# Designing a minibinder against a family 25 glycosyl hydrolase

The target is a family 25 glycosyl hydrolase from Enterobacterales.

Target sequence: MENKWNWALIDRVVYINLRERHDRDIQIRKELQRLAIPEDKIQRFEAISVSDCRGFKEGTLGCVKSHKAVLEMARQEKWRNVLVLEDDMAFNDHQTLPAAIHAFFNKLDALHWDVAFLAASYFIVNSVDESLLRVKFAYCANSYIVNAHYYDTLIANYAETIQGLEEGTYELGLDSNWIKLMETDHWFGIYPNAGYQRPGKSDIRGGEYDGTSDFTRSMEEMRYYGSY

Starting binder: MSEEREHIRKIVRRFFERHEDDIRDFLDDDGDGDISPGELLDEIVENRDDAEKMIRKVRERLRKNPDNGFLQELYRFFRFVEFLLKEEE

Folding the sequences together gives this model.
Amino acid sequence: MENKWNWALIDRVVYINLRERHDRDIQIRKELQRLAIPEDKIQRFEAISVSDCRGFKEGTLGCVKSHKAVLEMARQEKWRNVLVLEDDMAFNDHQTLPAAIHAFFNKLDALHWDVAFLAASYFIVNSVDESLLRVKFAYCANSYIVNAHYYDTLIANYAETIQGLEEGTYELGLDSNWIKLMETDHWFGIYPNAGYQRPGKSDIRGGEYDGTSDFTRSMEEMRYYGSY
Amino acid sequence: MSEEREHIRKIVRRFFERHEDDIRDFLDDDGDGDISPGELLDEIVENRDDAEKMIRKVRERLRKNPDNGFLQELYRFFRFVEFLLKEEE
Repeated sequence: MENKWNWALIDRVVYINLRERHDRDIQIRKELQRLAIPEDKIQRFEAISVSDCRGFKEGTLGCVKSHKAVLEMARQEKWRNVLVLEDDMAFNDHQTLPAAIHAFFNKLDALHWDVAFLAASYFIVNSVDESLLRVKFAYCANSYIVNAHYYDTLIANYAETIQGLEEGTYELGLDSNWIKLMETDHWFGIYPNAGYQRPGKSDIRGGEYDGTSDFTRSMEEMRYYGSY
Repeated sequence: MSEEREHIRKIVRRFFERHEDDIRDFLDDDGDGDISPGELLDEIVENRDDAEKMIRKVRERLRKNPDNGFLQELYRFFRFVEFLLKEEE
């Protein structure tokens, strides 16, 4: 019942998942079930795959195209907002997390906001209060909410990224090119992060890279990065 | 060294300490095994061109190993350092 309240302010939850990654589909569905997100709000988006090569550029291009397509769908369907997830998103402390997310949504509802992170690799923030950040510099598109008035702005930014990748004049992903929007626009984030990117990628020596620490920077550290 | 550069130095030091083994492995594999993480830190903080050089090296490694999680994070971090160095100007 209380988890139902946490999700009433979110129109749709869309997760991006490659057809061949059944393991990640199962994983993200379990995460969403633990949060008691209403099933009728959850939608799988089959990730766009750029053919012939799985290099960094081609994987990045498929990723940007997928995120753009999700926002185009949200715009066409006239959702008031959309929570976009990647299939390697993992949520923290499930017992208390729904209440924290609900409080965060209520704070956002009282503000003019464009994008709100449930999880990101925050580098530069201003603290609005103990659980609400104004985000100035952050990577990672694992879990973010877009307000309907901002769909066109972010779609255009993703289109710019796609064009640069295709022409060879740009080699960065969506989560780098969007940072310039944070400087002037109303990007917020929950603190502490609601989750992190699940480990599964390689380190230099062929072991598993655990990037969880990239989602757990302290307020002191994030303020230190921005204090100058 | 300016106050801004000392701030950037501390940021890079924290990242290198957090990822010390991976930084050393990166340097060894790149043929820069004679340079220590501390020497690399000093070079990056001294000027933007050295940060740009590292960004190019990391990008080349990513083209060969696109799913390497540490190389992805290292690329992001050096882009952040480049941003900080540009703001100092």

All structures here are computed, and the effect of each substitution is inferred from those models rather than measured.

## The target's Y209 and F137 patches

The first variant combines R5Q, E73S and F83Y. Binder R5 has no lasting contact, while in helix 5, F83 rests on target F137 and E73 lies against target Y209 and D214, pairing with R217. Predicted binding is stronger than at the start, and this becomes the best design so far. Q5 stays free, Y83 keeps F137, and S73 hydrogen-bonds to Y209 and D214. Removing a negative charge beside D214 may outweigh the lost salt bridge, although no substitution is isolated.

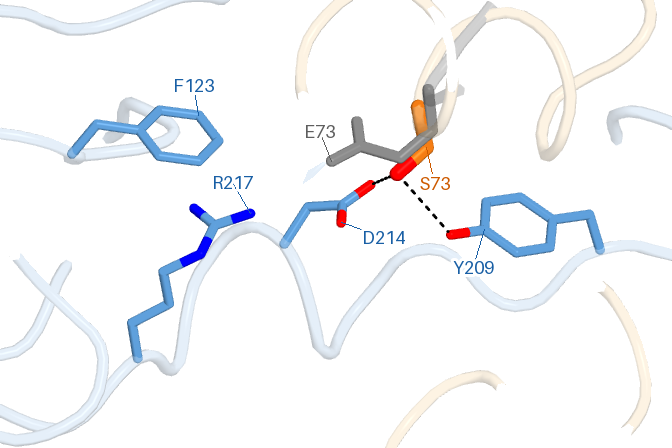
E73S near target Y209, D214 and R217, with the old side chain gray, the new one orange and target residues blue. The close-ups each come from a single predicted structure, whose polar contacts are dashed; the discussion ignores those that don't recur across predictions.

L71W, R79I and F80I all alter helix 5, where L71 meets target I204, R79 grazes Y139 and L172, and F80 covers F123, I124 and F137. With these substitutions, the best design so far is expected to remain much the better binder. The pose shifts: W71 finds no partner, I79 moves to target F137, and I80 reaches Y139 but loses I124. Isoleucine may fill this hydrophobic patch less well than a flat ring.

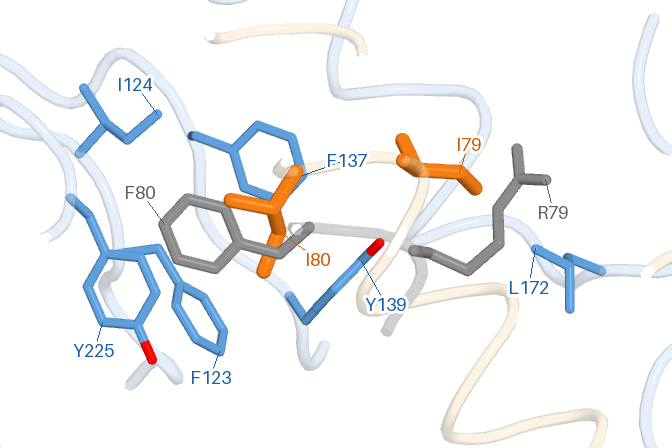
F80I and R79I with target F123, I124, F137, Y139 and L172.

Next come D28N, R61S and S73L. Binder D28 and R61 only brush target R205 and I204, respectively, while S73 bonds to Y209 and D214. Relative to the best design so far, the variant is a far poorer binder in the model. N28 and S61 lose contact, and L73 touches the same partners without hydrogen bonds. Placing a nonpolar group against an aspartate is a plausible cost.

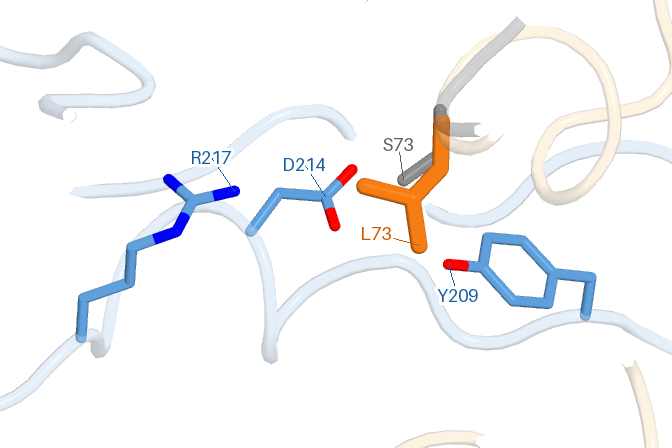
S73L beside target Y209, D214 and R217.

## The target's C-terminal stretch and the region around L172

R18Y replaces a helix 1 arginine that touches target S213 and pairs with E221, and the accompanying L84V shortens a residue that skims target I124. Modelled binding is stronger, and both are carried forward. Y18 keeps S213 without the salt bridge, V84 meets target Y228, and binder H7 and I11 gain contacts with target F123. Helix 1 may be better seated, though other contacts lapse, including the bond from binder S73 to target D214.

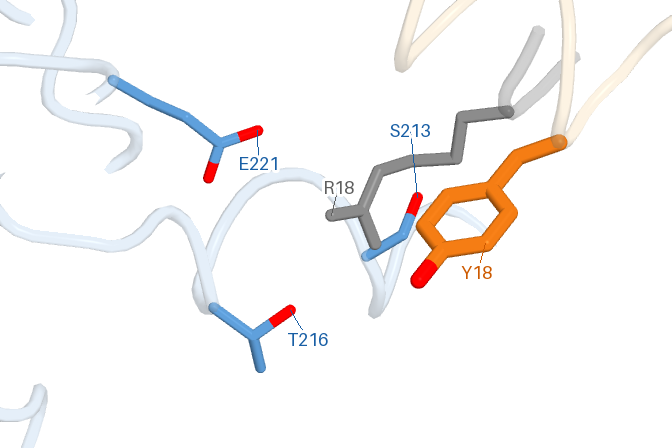
R18Y near target S213, T216 and E221.

E4Y, R59Q and L62A follow. Binder E4 bonds to target Y224 and touches Y228; in helix 4, R59 pairs with target E171 and L62 leans on F56. If these go ahead, the best design so far is predicted to remain far superior. Y4 contacts Y224 and Y225 without the hydrogen bond, Q59 trades its salt bridge for a neutral bond, and both A62 and binder P66 lose F56. Any of these losses could contribute.

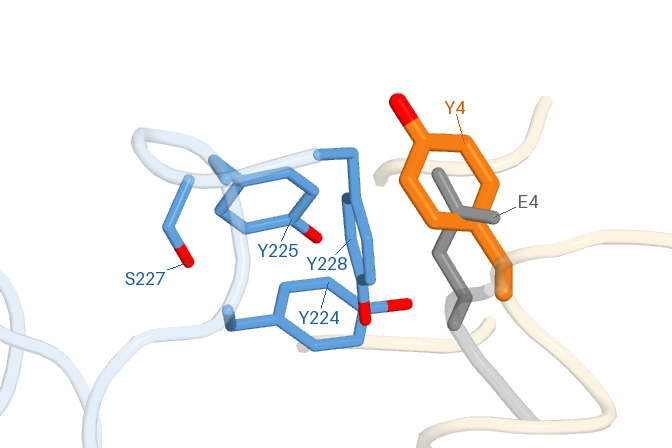
E4Y among target Y224, Y225, S227 and Y228.

R79H, made alone, changes a helix 5 residue lying against target L172. It makes the design a better predicted binder and is retained. H79 keeps L172 while adding packing and a hydrogen bond with target Y139. A compact ring with polar nitrogens seems to suit this site better than a long, flexible arginine.

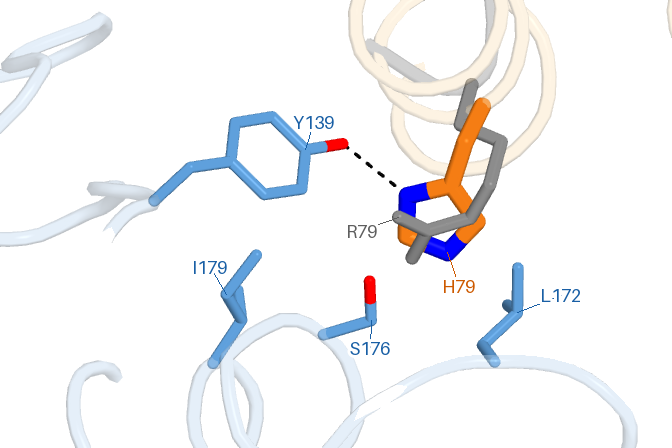
R79H with target Y139, L172, S176 and I179.

## Helix 1 and the loop before helix 5

The next variant carries R14E, F15L and D67A. Binder R14 bonds to target S213 and T216 and pairs with E221, despite lying near R217. F15 grazes target Y209 and D214, and D67 grazes K201 and S202. Computed binding is far weaker than for the best design so far. L15 reaches target F123, but E14 and A67 have no stable partners. Reversing the charge beside E221 is the likeliest cause.

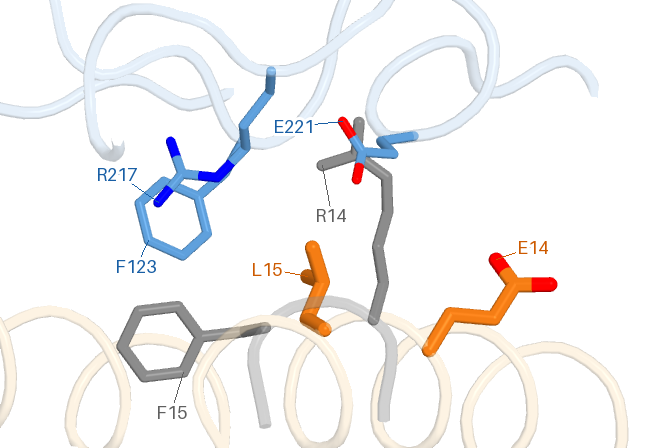
R14E and F15L near target F123, R217 and E221, with the old binder laid onto the new pose.

I11N alters only the helix 1 residue resting on target F123. With it, the best design so far is expected to stay well ahead. N11 bonds to the backbone of target E221 instead, and binder H7 loses target I124. The new hydrogen bond apparently cannot repay the loss of hydrophobic packing.

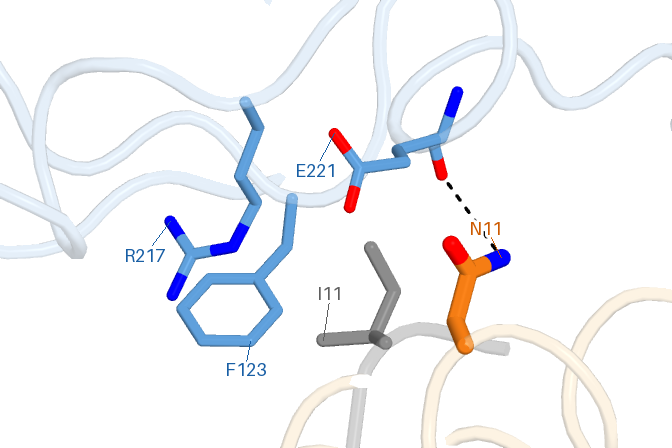
I11N near target F123, R217 and E221.

R14L and F15M revisit the same helix 1 pair, joined by R76K at an arginine that contacts target Y139 and pairs with D175. Together they make a much poorer predicted binder. K76 preserves those interactions and M15 still brushes target Y209, whereas L14 merely touches E221. The polar network of R14 is again implicated, though position 15 changes both times.

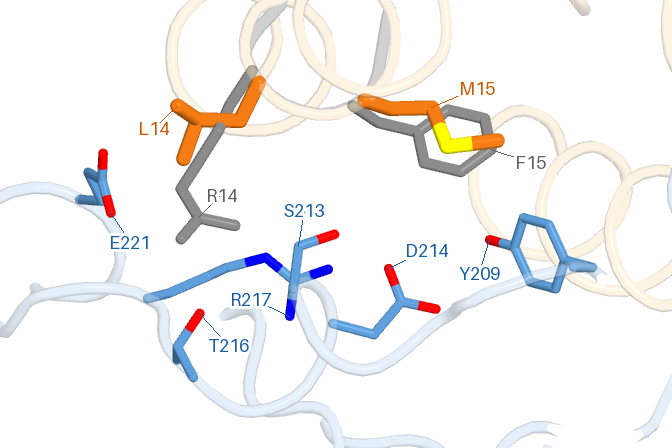
R14L and F15M with target Y209, S213, D214, T216, R217 and E221.

N68F, alone, replaces a loop residue bonded to the backbone of target D203. Predicted binding is far weaker than for the best design so far. F68 loses that bond and only skims target F56 and I204, suggesting that a bulky nonpolar ring fits this spot badly.

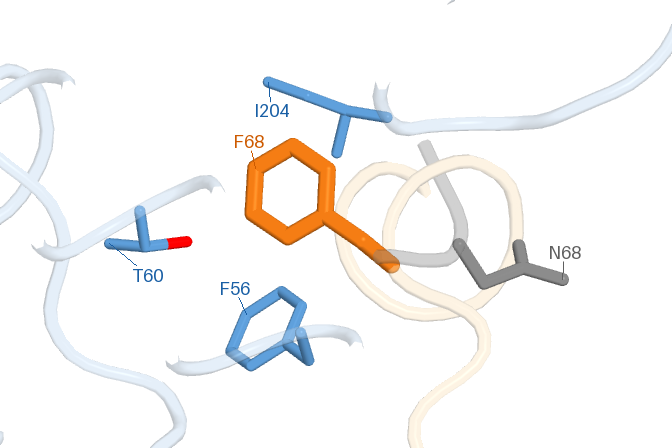
N68F near target F56, T60 and I204, with the old binder laid onto the new pose.

## The target's 197–209 segment and the F123 patch

H7L, H19W and D25Q come together. Binder H7 bonds to the backbone of target F123 and touches I124, M222 and Y224; H19 meets target Y209, and D25 touches I204 and pairs with R205. If these are made, the best design so far should remain much the better binder, according to the model. The variant cannot be placed reliably on the target, so its contacts offer no explanation.

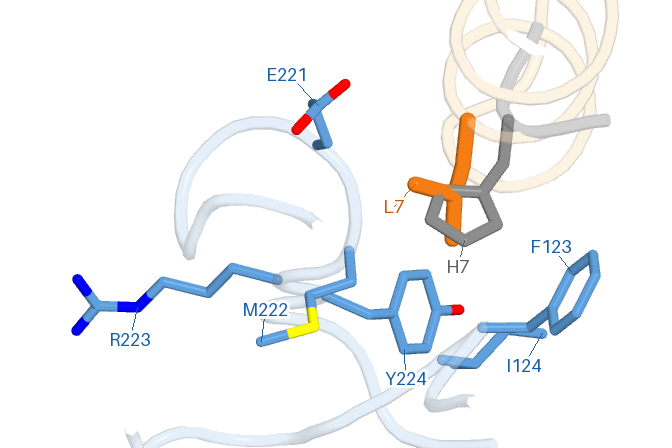
H7L with target F123, I124, M222 and Y224.

F26N changes only a helix 2 residue that sits against target I204. The result is a far poorer modelled binder. N26 scarcely reaches I204, and binder H7 and K10 lose hydrogen bonds farther away. The phenylalanine may both cover I204 and support the binder's own helical packing.

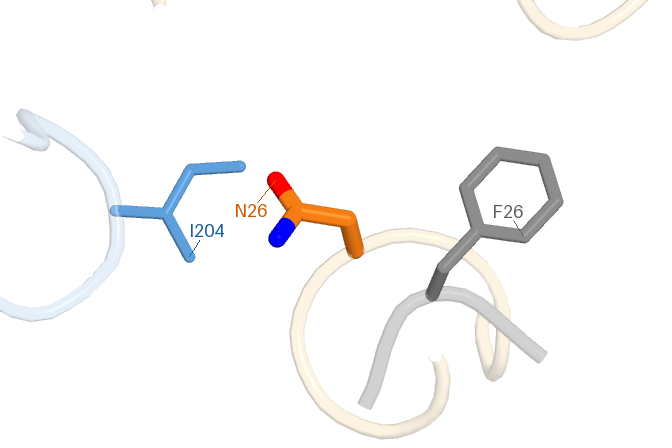
F26N beside target I204.

In the variant with E3S, Y18W and G69I, the outgoing E3 touches target Y224, Y18 touches S213, and G69, in helix 5, forms a backbone-to-backbone hydrogen bond with S202. Expected binding is much weaker than for the best design so far. S3 loses contact, W18 keeps S213, and I69 meets target Q197 and Y209 without the backbone bond. A branched side chain may prevent the close approach that glycine allows.

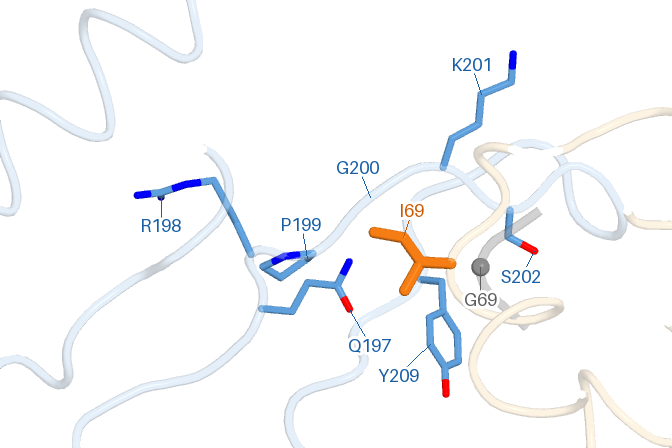
G69I with target Q197, K201, S202 and Y209.

N65Y and N68S alter the loop, and F77H alters helix 5. Binder N65 has no regular partner, N68 bonds to the backbone of target D203, and F77 contacts F123 and D214. With these substitutions the best design so far is predicted to be outperformed, and all are kept. Y65 and S68 both rest against D203, while H77 retains F123 and bonds to target R217. Histidine plausibly suits this boundary between aromatic and charged surface. Since S68 also lacks the backbone bond, the trouble with F68 may have been bulk, unless the other substitutions compensate here.

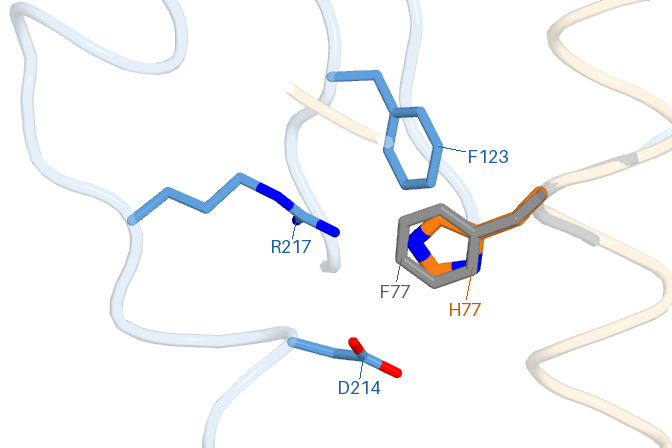
F77H with target F123, D214 and R217.

K10R, H19M and F80I are then combined. Binder K10 bonds to the backbone of target E220 and touches E221, H19 bonds to Y209 and S213, and F80 spans F123, I124, F137 and Y139. The variant is a far poorer predicted binder than the best design so far, and no trustworthy pose emerges. Both variants containing F80I fare badly, as do both replacing H19, but neither position is tested alone.

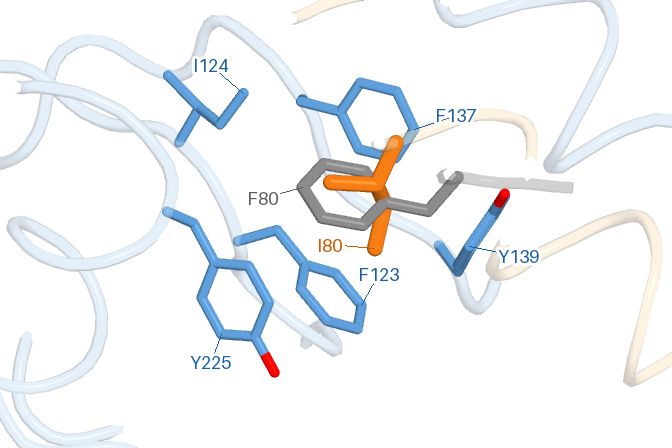
F80I with target F123, I124, F137, Y139 and Y225.

## The assembled interface

The best design overall carries R5Q, R18Y, N65Y, N68S, E73S, F77H, R79H, F83Y and L84V. It is predicted to bind far better than the start, with a confidently modelled interface.

Final binder: MSEEQEHIRKIVRRFFEYHEDDIRDFLDDDGDGDISPGELLDEIVENRDDAEKMIRKVRERLRKYPDSGFLQSLYRHFHFVEYVLKEEE

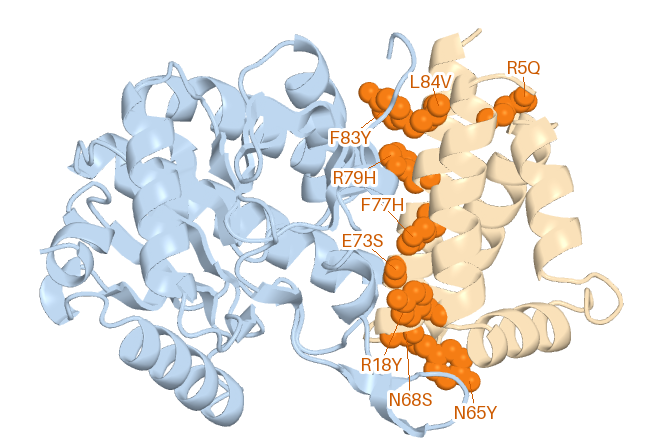
The final complex, with the target pale blue, the binder pale orange and side chains that differ from the start as orange spheres.

## What the target wants from a binder

The predictions favor hydrophobic cover with well-placed polar groups around it. Single substitutions give the clearest guidance: binder I11 on target F123, binder F26, which can reach target I204, and binder H79 against target Y139 and L172. Position 68 appears to prefer a small polar residue.

Combined substitutions suggest, less firmly, keeping binder F80 on the target's F123–F137 patch and G69 for backbone approach. They also favor hydrogen-bonding side chains at binder positions 7, 19, 73 and 77, and binder R14 and R59 opposite target E221 and E171. The salt bridges from binder D25 to target R205 and from binder R76 to target D175 persist, although their value is not isolated.

The predictions discourage asparagine at the hydrophobic positions 11 and 26, bulk at 68 or 69, and nonpolar or acidic residues at 14 and 73.